# Editing a minibinder against an Fe-S hydro-lyase domain

The starting design is a 68-residue minibinder that rests its second and third helices against the target, an Fe-S hydro-lyase tartrate dehydratase beta-type catalytic domain-containing protein from Bacillota. All structures and binding changes described here are computational predictions, not observations.

Target sequence: MALYHINTKDIKAAAQTLNAGDTVYLSGIVYTSRDAAHKRIFELINKGAALPYDINGAVQYFAGPTPTPKGLAIGSCGPTTSSRMDVFSPKLLDMGLGAMIGKGPRSDEVCKAIVRNGSVYFCAVGGAGALASKCIKSCEVIAFSELGCESVKKLEFCEFPLTVAIDCHGGNLFK

Starting binder sequence: WSPAAVRREYRRLRRDADPWERIQLLHLFQVFLHGEDRARREEIARAFSGMESPYVRELARYLEEVLQ

The predicted pose of the binder on its target:
């Protein structure tokens, strides 16, 4: 098991070298998205409308809905149960999504999409919420502000600690 | 403390943990071992000591104790 320092701008190349069980300190741009935001993104996809960000090469964080406390870029919210996004993720991966950050296992369909697209699924941990929130340098709502805590936020990570849970080589820590 | 002792405690606790808990334990264990200094290791162990999993809490508390 290895430790890497990776920037999200390099995520597609880096994913080729990552194996399940590796530790990653991630820096760069990450977008929050969970249930309601995913539905809105898919409404835009189905209409052929402009998306709030380029899916190709993006990193999604399935963050829980916690308001940002004063003095922090994002609250102590950890990841939400990521299997709820399983119906959405294969299409987004096929559109070039670079990585996902969440918690819990993913469906076989998502795992296959990770492999065929050379992507990666990281787990963030709830207990590291206060530590992890210090690793988020900025937070900007960029879409679906009416969703409040579930709005799409553009985050800037700085050495955010993650575990590779599912790699693009068939490795999977849940199996 | 020694890396071998920490690894033995991690292995002991993961044995009965469910798959989700095992990833939490792995993360805590790996980040602790790769920590650059005592202050980082203490910060990591403290961050995990409040988690809902009894196995993760027990590993985190063990790690805090070995730093004393």
């Amino acid at each position: 098991m290895a430790l890497y320092h990776i920037n999200t701008k390099d995520i597609k190349a880096a994913a080729q070298t990552l194996n399940a069980g590796d530790t990653v300190y991630l820096s760069g741009i990450v977008y929050t998205s969970r249930d309601a935001a995913h539905k809105r993104i898919f409404e835009l996809i189905n209409k052929g409308a402009a998306l709030p960000y380029d899916i190709n090469g993006a990193v999604q964080y399935f963050a829980g809905p916690t308001p940002t406390p004063k003095g922090l870029a994002i609250g102590s919210c950890g990841p939400t149960t990521s299997s709820r996004m399983d119906v959405f993720s294969p299409k987004l991966l096929d559109m070039g999504l670079g990585a996902m950050i969440g918690k819990g296992p993913r469906s076989d369909e998502v795992c296959k999409a990770i492999v065929r697209n050379g992507s990666v699924y990281f787990c963030a941990v709830g207990g590291a919420g206060a530590l992890a929130s210090k690793c988020i340098k900025s937070c900007e709502v960029i879409a679906f502000s009416e969703l409040g805590c579930e709005s799409v936020k553009k985050l800037e990570f700085c050495e955010f600690p993650l575990t590779v849970a599912i790699d693009c080589h068939g490795g999977n820590l849940f199996k | 403390w020694s890396p071998a002792a920490v690894r033995r405690e991690y292995r002991r606790l993961r044995r009965d943990a469910d798959p989700w808990e095992r990833i939490q334990l792995l993360h805590l264990f790996q980040v602790f071992l790769h920590g650059e200094d005592r202050a980082r290791r203490e910060e990591i162990a403290r961050a995990f000591s409040g988690m809902e999993s009894p196995y993760v809490r027990e590993l985190a508390r063990y790690l805090e104790e070995v730093l004393q």

Along binder helix 2, Trp20 and Ile23 cover a patch formed by target Lys103, Cys123, Leu173 and Phe174. Gln24 meets target Val125, while His27 lies against target Val125, Pro161 and Leu162 and hydrogen-bonds to target Thr163. Leu26, Gln30 and His34 reach the region around the target's N-terminus.

From binder helix 3, Glu43 and Ala47 touch target Leu131, and Glu43 forms a salt bridge with target Lys134. Phe48 rests on target Val125, and Met51, in the following loop, on target Gly127.

## Gln30Tyr and Phe48Met

What happens with tyrosine in place of Gln30 and methionine in place of Phe48?

Predicted affinity falls, so the starting design stays. The original residues touch target Met1 and Val125, respectively, but this candidate cannot be placed reliably on the target. Either added bulk at position 30 or the missing ring at 48 could be responsible.

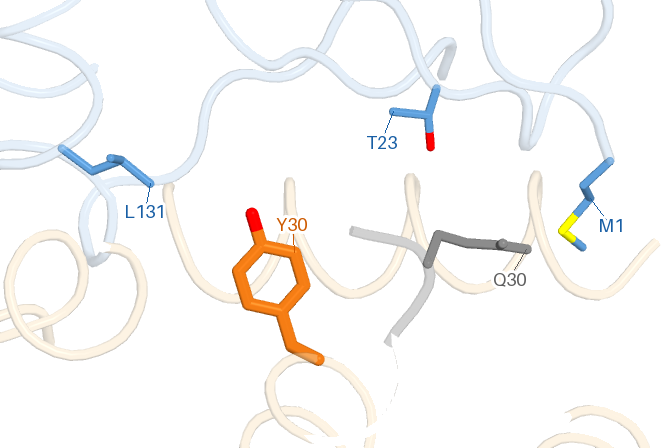
Tyrosine (orange) in place of Gln30 (gray), overlaid on the earlier pose, with target Met1, Thr23 and Leu131 (blue). Here and below, any dashes link polar atoms that lie close in one sampled model; the discussion ignores those that don't recur across predictions.

## Gln24Gly, Gln30Arg and Glu43Lys

How does the binder fare with glycine in place of Gln24, arginine in place of Gln30 and lysine in place of Glu43?

The modelled interaction gets much weaker, and no dependable pose emerges. Glycine removes the side chain that meets target Val125, and lysine puts a positive charge where glutamate pairs with target Lys134. Both are plausible costs, though neither can be separated from the arginine's effect.

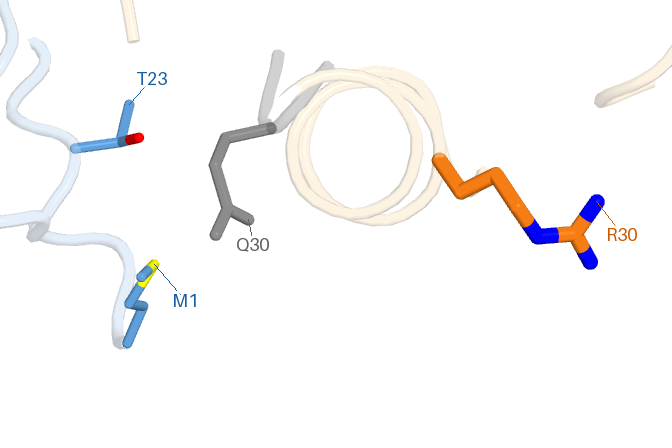
Arginine in place of Gln30, overlaid on the earlier pose beside target Met1 and Thr23.

## Gln30Ser and Phe48Pro

What follows from serine in place of Gln30 and proline in place of Phe48?

The pair is predicted to impair binding, and the binder's position becomes uncertain. Serine may be too short to reach target Met1, while proline removes the ring on target Val125 and may distort binder helix 3.

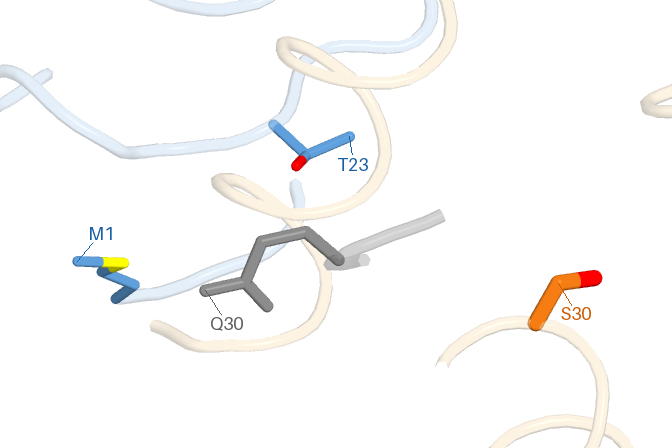
Serine in place of Gln30, superimposed on the earlier pose with target Met1 and Thr23.

## Val31Leu, Leu33Arg and Glu64Arg

What is the effect of leucine in place of Val31, arginine in place of Leu33 and arginine in place of Glu64?

Predicted affinity rises sharply, making this the best design so far. Val31, on helix 2, only grazes target Thr23 and Tyr25, whereas the longer leucine settles against target Tyr25 and Pro161. Positions 33 and 64 make no lasting contact before or after, so this hydrophobic fit is the likeliest explanation, although it is not tested alone. Elsewhere, binder Pro19 gains target Phe174, while Ile23 loses target Cys123 and Gln30 loosens from target Met1.

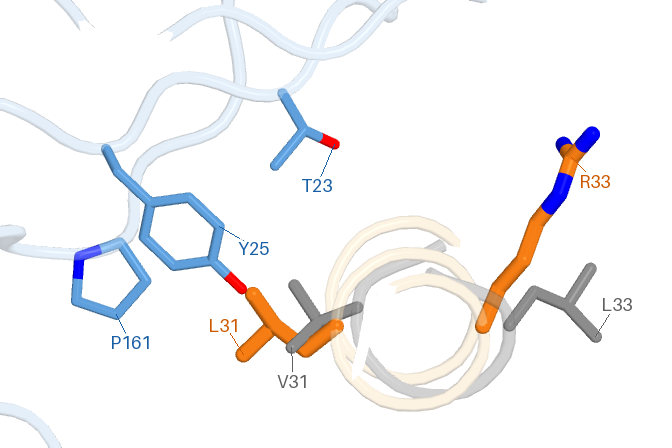
Leucine in place of Val31 and arginine in place of Leu33, with target Thr23, Tyr25 and Pro161.

## Trp20Gln and Gln30Ile

How does this new design respond to glutamine in place of Trp20 and isoleucine in place of Gln30?

The edits are predicted to be strongly deleterious and leave no trustworthy pose. Gln30 only brushes the target here, but Trp20 spreads across target Lys103, Cys123 and Phe174. Trading that broad ring for a smaller polar group is probably the greater cost.

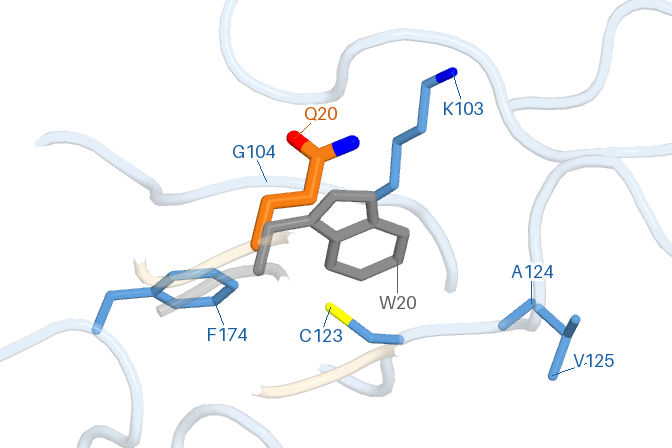
Glutamine in place of Trp20, with target residues including Lys103, Cys123 and Phe174.

## Gln30Asn and Met51Phe

What comes of asparagine in place of Gln30 and phenylalanine in place of Met51?

The combination is predicted to be neutral and is not kept. Asn30 hydrogen-bonds to the backbone of target Gly21, and Phe51 extends the loop's contact from target Gly127 to Val125 and Ala128. Binder Arg33 also bonds to the backbone of target Met1, while Ile23 loses target Thr163. Extra contacts need not raise predicted affinity.

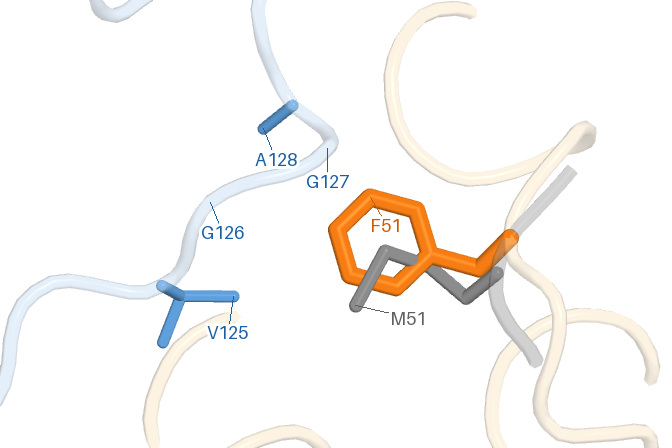
Phenylalanine in place of Met51, beside target Val125, Gly126, Gly127 and Ala128.

## Asp16Glu and Phe29Tyr

What happens with glutamate in place of Asp16 and tyrosine in place of Phe29?

This candidate is predicted to improve binding, and both edits are carried forward. Position 16, on helix 1, has no stable target contact in either form. Tyr29 lightly touches target Met1, and binder Arg33 gains a hydrogen bond to that residue's backbone. The same bond appears in the preceding neutral candidate, so the contacts explain the gain only partly.

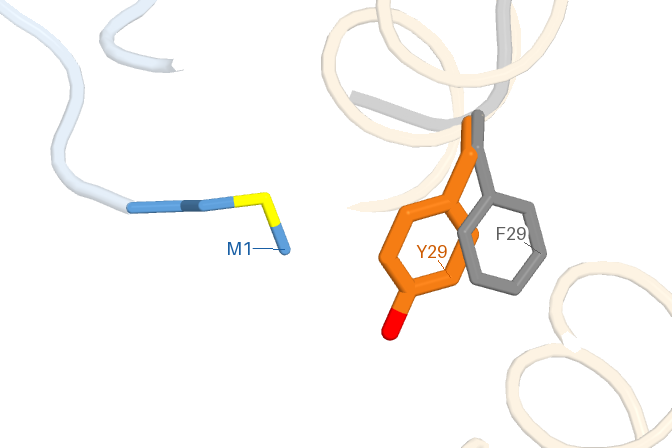
Tyrosine in place of Phe29, with target Met1.

## His27Phe and Gln30Asn

How do phenylalanine in place of His27 and asparagine in place of Gln30 affect the design?

Predicted affinity falls steeply. Phe27 touches target Thr23, Tyr25, Val125 and Pro161 but cannot make histidine's hydrogen bond to target Thr163. Gln30 by now hydrogen-bonds to target Thr23, and asparagine bonds to the backbone of target Gly21 instead. Despite new contacts elsewhere, binder Trp20 loses target Cys123 and Phe174, and Leu31 loses target Tyr25, suggesting that helix 2 sits less snugly.

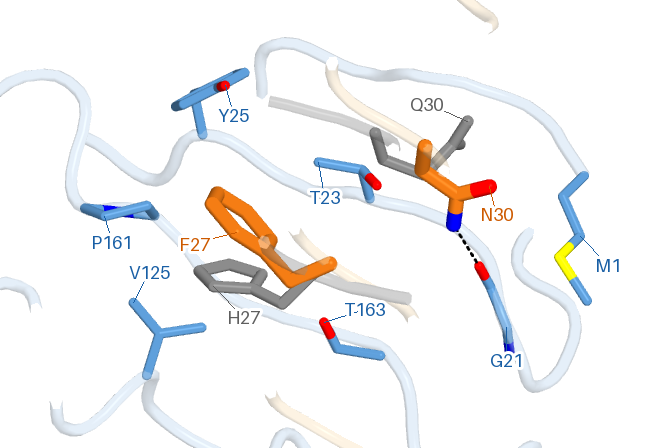
Phenylalanine in place of His27 and asparagine in place of Gln30, with target residues including Gly21, Thr23, Val125 and Thr163.

## His34Asn and Arg40Met

What results from asparagine in place of His34 and methionine in place of Arg40?

The candidate is far inferior by the score, with no reliable placement. His34 normally leans on target Leu3, and Arg40 skims target Tyr25 and Leu131. The smaller asparagine may give up the Leu3 contact, though losing arginine's charge could also matter.

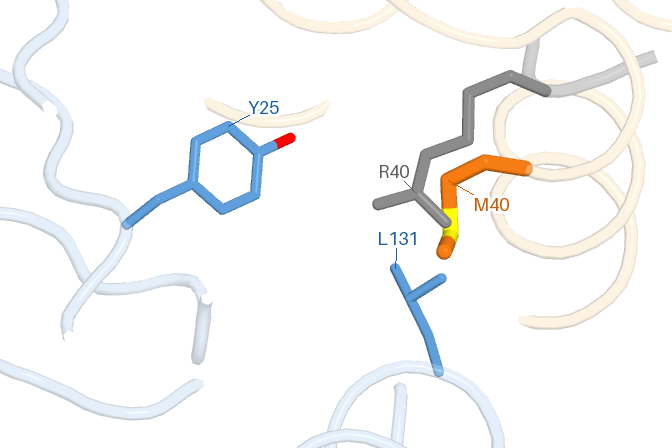
Methionine in place of Arg40, overlaid on the earlier pose near target Tyr25 and Leu131.

## Trp1Met and Pro19Ala

What about methionine in place of Trp1 and alanine in place of Pro19?

Predicted affinity is essentially unchanged, and the best design so far stands. Neither residue at position 1 engages the target. Alanine gives up proline's contact with target Phe174, while binder Met51 picks up target Gly126, so the proline contact looks dispensable.

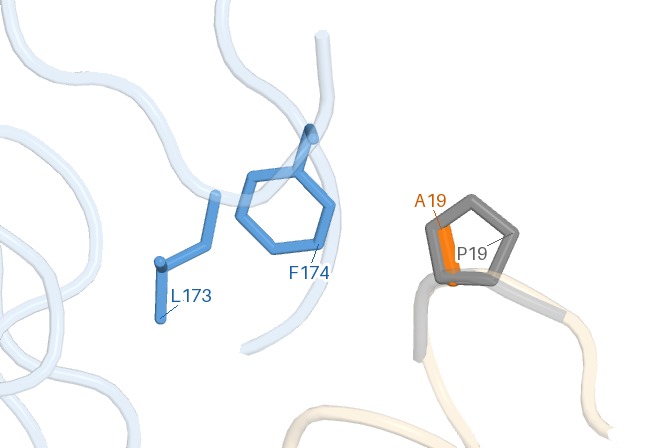
Alanine in place of Pro19, with target Leu173 and Phe174.

## Asp37Gly and Glu52Arg

How does the binder fare with glycine in place of Asp37 and arginine in place of Glu52?

The modelled interaction holds about level, and neither edit is adopted. Both loop positions lack a persistent target contact before and after, which probably explains why the charge changes are tolerated.

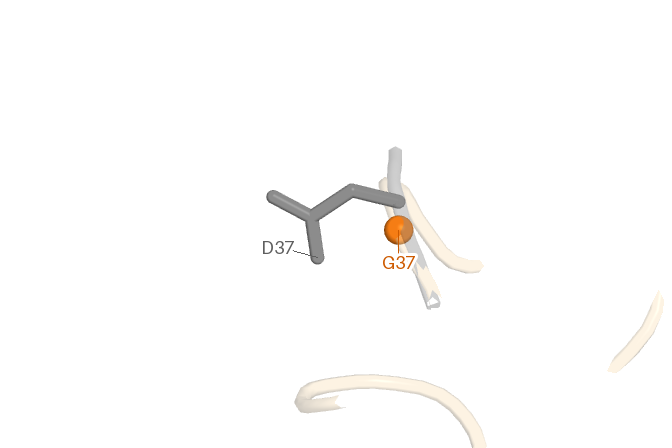
Glycine in place of Asp37, with no target residue near enough to draw.

## Ile23Ala, Leu26Met and Tyr29Leu

What follows from alanine in place of Ile23, methionine in place of Leu26 and leucine in place of Tyr29?

Together they are predicted to impair binding severely. Ile23 spans target Thr163, Leu173 and Phe174, of which alanine reaches only Leu173. Met26 keeps target Met1 but loses Gly21, and Leu29 drops the light touch on target Met1. Binder Pro19, Trp20 and Gln24 also shed contacts, so poorer packing along helix 2 seems to outweigh the gains elsewhere.

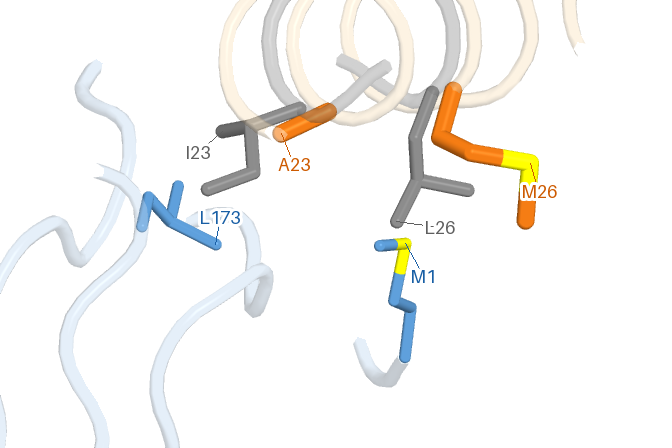
Alanine in place of Ile23 and methionine in place of Leu26, with the old binder overlaid on the new pose near target Met1 and Leu173.

## Gln24Arg, Leu31Phe and His34Asn

What is the effect of arginine in place of Gln24, phenylalanine in place of Leu31 and asparagine in place of His34?

The modelled interaction gets far weaker, and its geometry is uncertain. The edits alter the residues facing target Val125, Tyr25, Pro161 and Leu3 all at once. A rigid ring may fit poorly at position 31, but Asn34 also features in an earlier large decline.

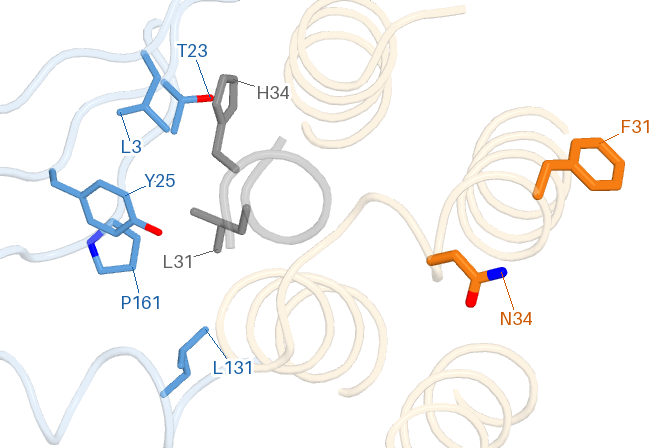
Phenylalanine in place of Leu31 and asparagine in place of His34, overlaid on the earlier pose with target residues including Leu3, Tyr25 and Pro161.

## Ile23Glu and Leu31Tyr

What comes of glutamate in place of Ile23 and tyrosine in place of Leu31?

Predicted affinity falls a long way, and no convincing pose is found. Glutamate would bring a charge against the nonpolar target Leu173 and Phe174, while tyrosine may crowd target Tyr25 and Pro161. Either could account for the loss.

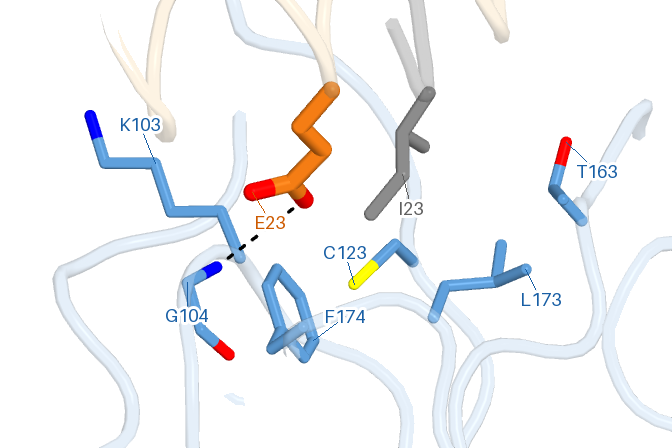
Glutamate in place of Ile23, with target residues including Thr163, Leu173 and Phe174.

## Glu16Asp, His27Phe and Tyr29Phe

How does the design respond to aspartate in place of Glu16, phenylalanine in place of His27 and phenylalanine in place of Tyr29?

It is markedly inferior by the score. Positions 16 and 29 revert to their starting residues, undoing an earlier gain, and neither holds a target contact. Phe27 keeps histidine's neighbours, target Val125, Pro161 and Leu162, but touches target Thr163 without a hydrogen bond. Both Phe27 candidates lack this bond and fare much worse, which suggests that it matters.

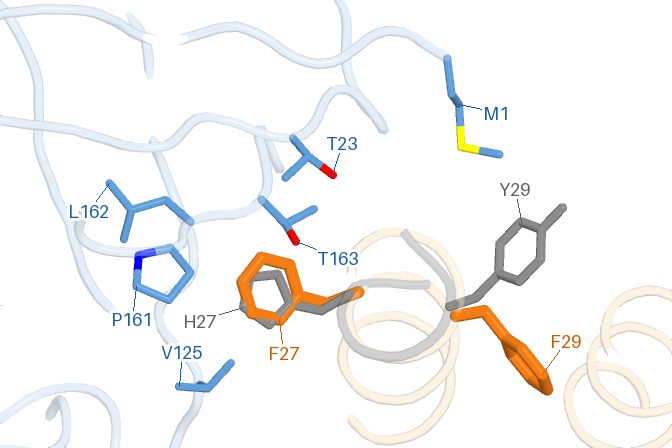
Phenylalanine in place of both His27 and Tyr29, with target residues including Met1, Val125, Pro161 and Thr163.

## Tyr29Leu, Leu31Tyr and Arg40Ile

What happens with leucine in place of Tyr29, tyrosine in place of Leu31 and isoleucine in place of Arg40?

The set is predicted to be highly deleterious, and the binder has no well-defined placement. Tyr29 and Arg40 make only glancing contacts, whereas Leu31 nestles against target Tyr25 and Pro161. An oversized ring at position 31 is again a plausible cause, though it never appears without other edits.

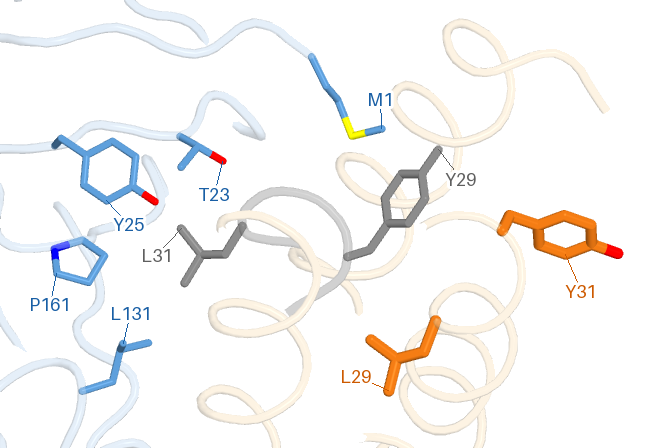
Tyrosine in place of Leu31 and leucine in place of Tyr29, overlaid on the earlier pose with target residues including Met1, Tyr25 and Pro161.

## The resulting design and what the target favors

The best design overall carries leucine in place of Val31, arginine in place of both Leu33 and Glu64, glutamate in place of Asp16 and tyrosine in place of Phe29. It is predicted to bind far better than the starting design, and its interface is modelled with confidence.

Final binder sequence: WSPAAVRREYRRLRREADPWERIQLLHLYQLFRHGEDRARREEIARAFSGMESPYVRELARYLREVLQ

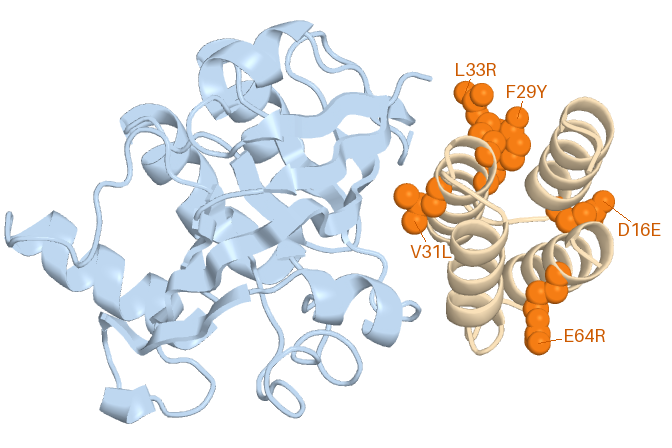
The final complex, with the target in pale blue, the binder in pale orange and side chains that differ from the start as orange spheres.

The predictions favor an interface carried by binder helix 2, although the grouped edits make each preference an inference. They point to a broad aromatic at position 20 and a branched hydrophobic residue at 23, both near target Phe174. Histidine suits position 27, where it combines packing with a hydrogen bond to target Thr163, and leucine suits 31, against target Tyr25 and Pro161.

In support, binder Gln24 meets target Val125, Leu26 and Arg33 engage target Met1, Gln30 bonds to target Thr23, and His34 covers target Leu3. On helix 3, Glu43 pairs with target Lys134, and Phe48 now rests on target Ala128.

Binder positions 1, 19, 37, 51 and 52 appear tolerant of the substitutions tried. The predictions disfavor designs with a smaller polar residue at 20, a tiny or charged one at 23, phenylalanine at 27, an aromatic at 31, asparagine at 34, a positive charge at 43, or helix-breaking residues at 24 and 48.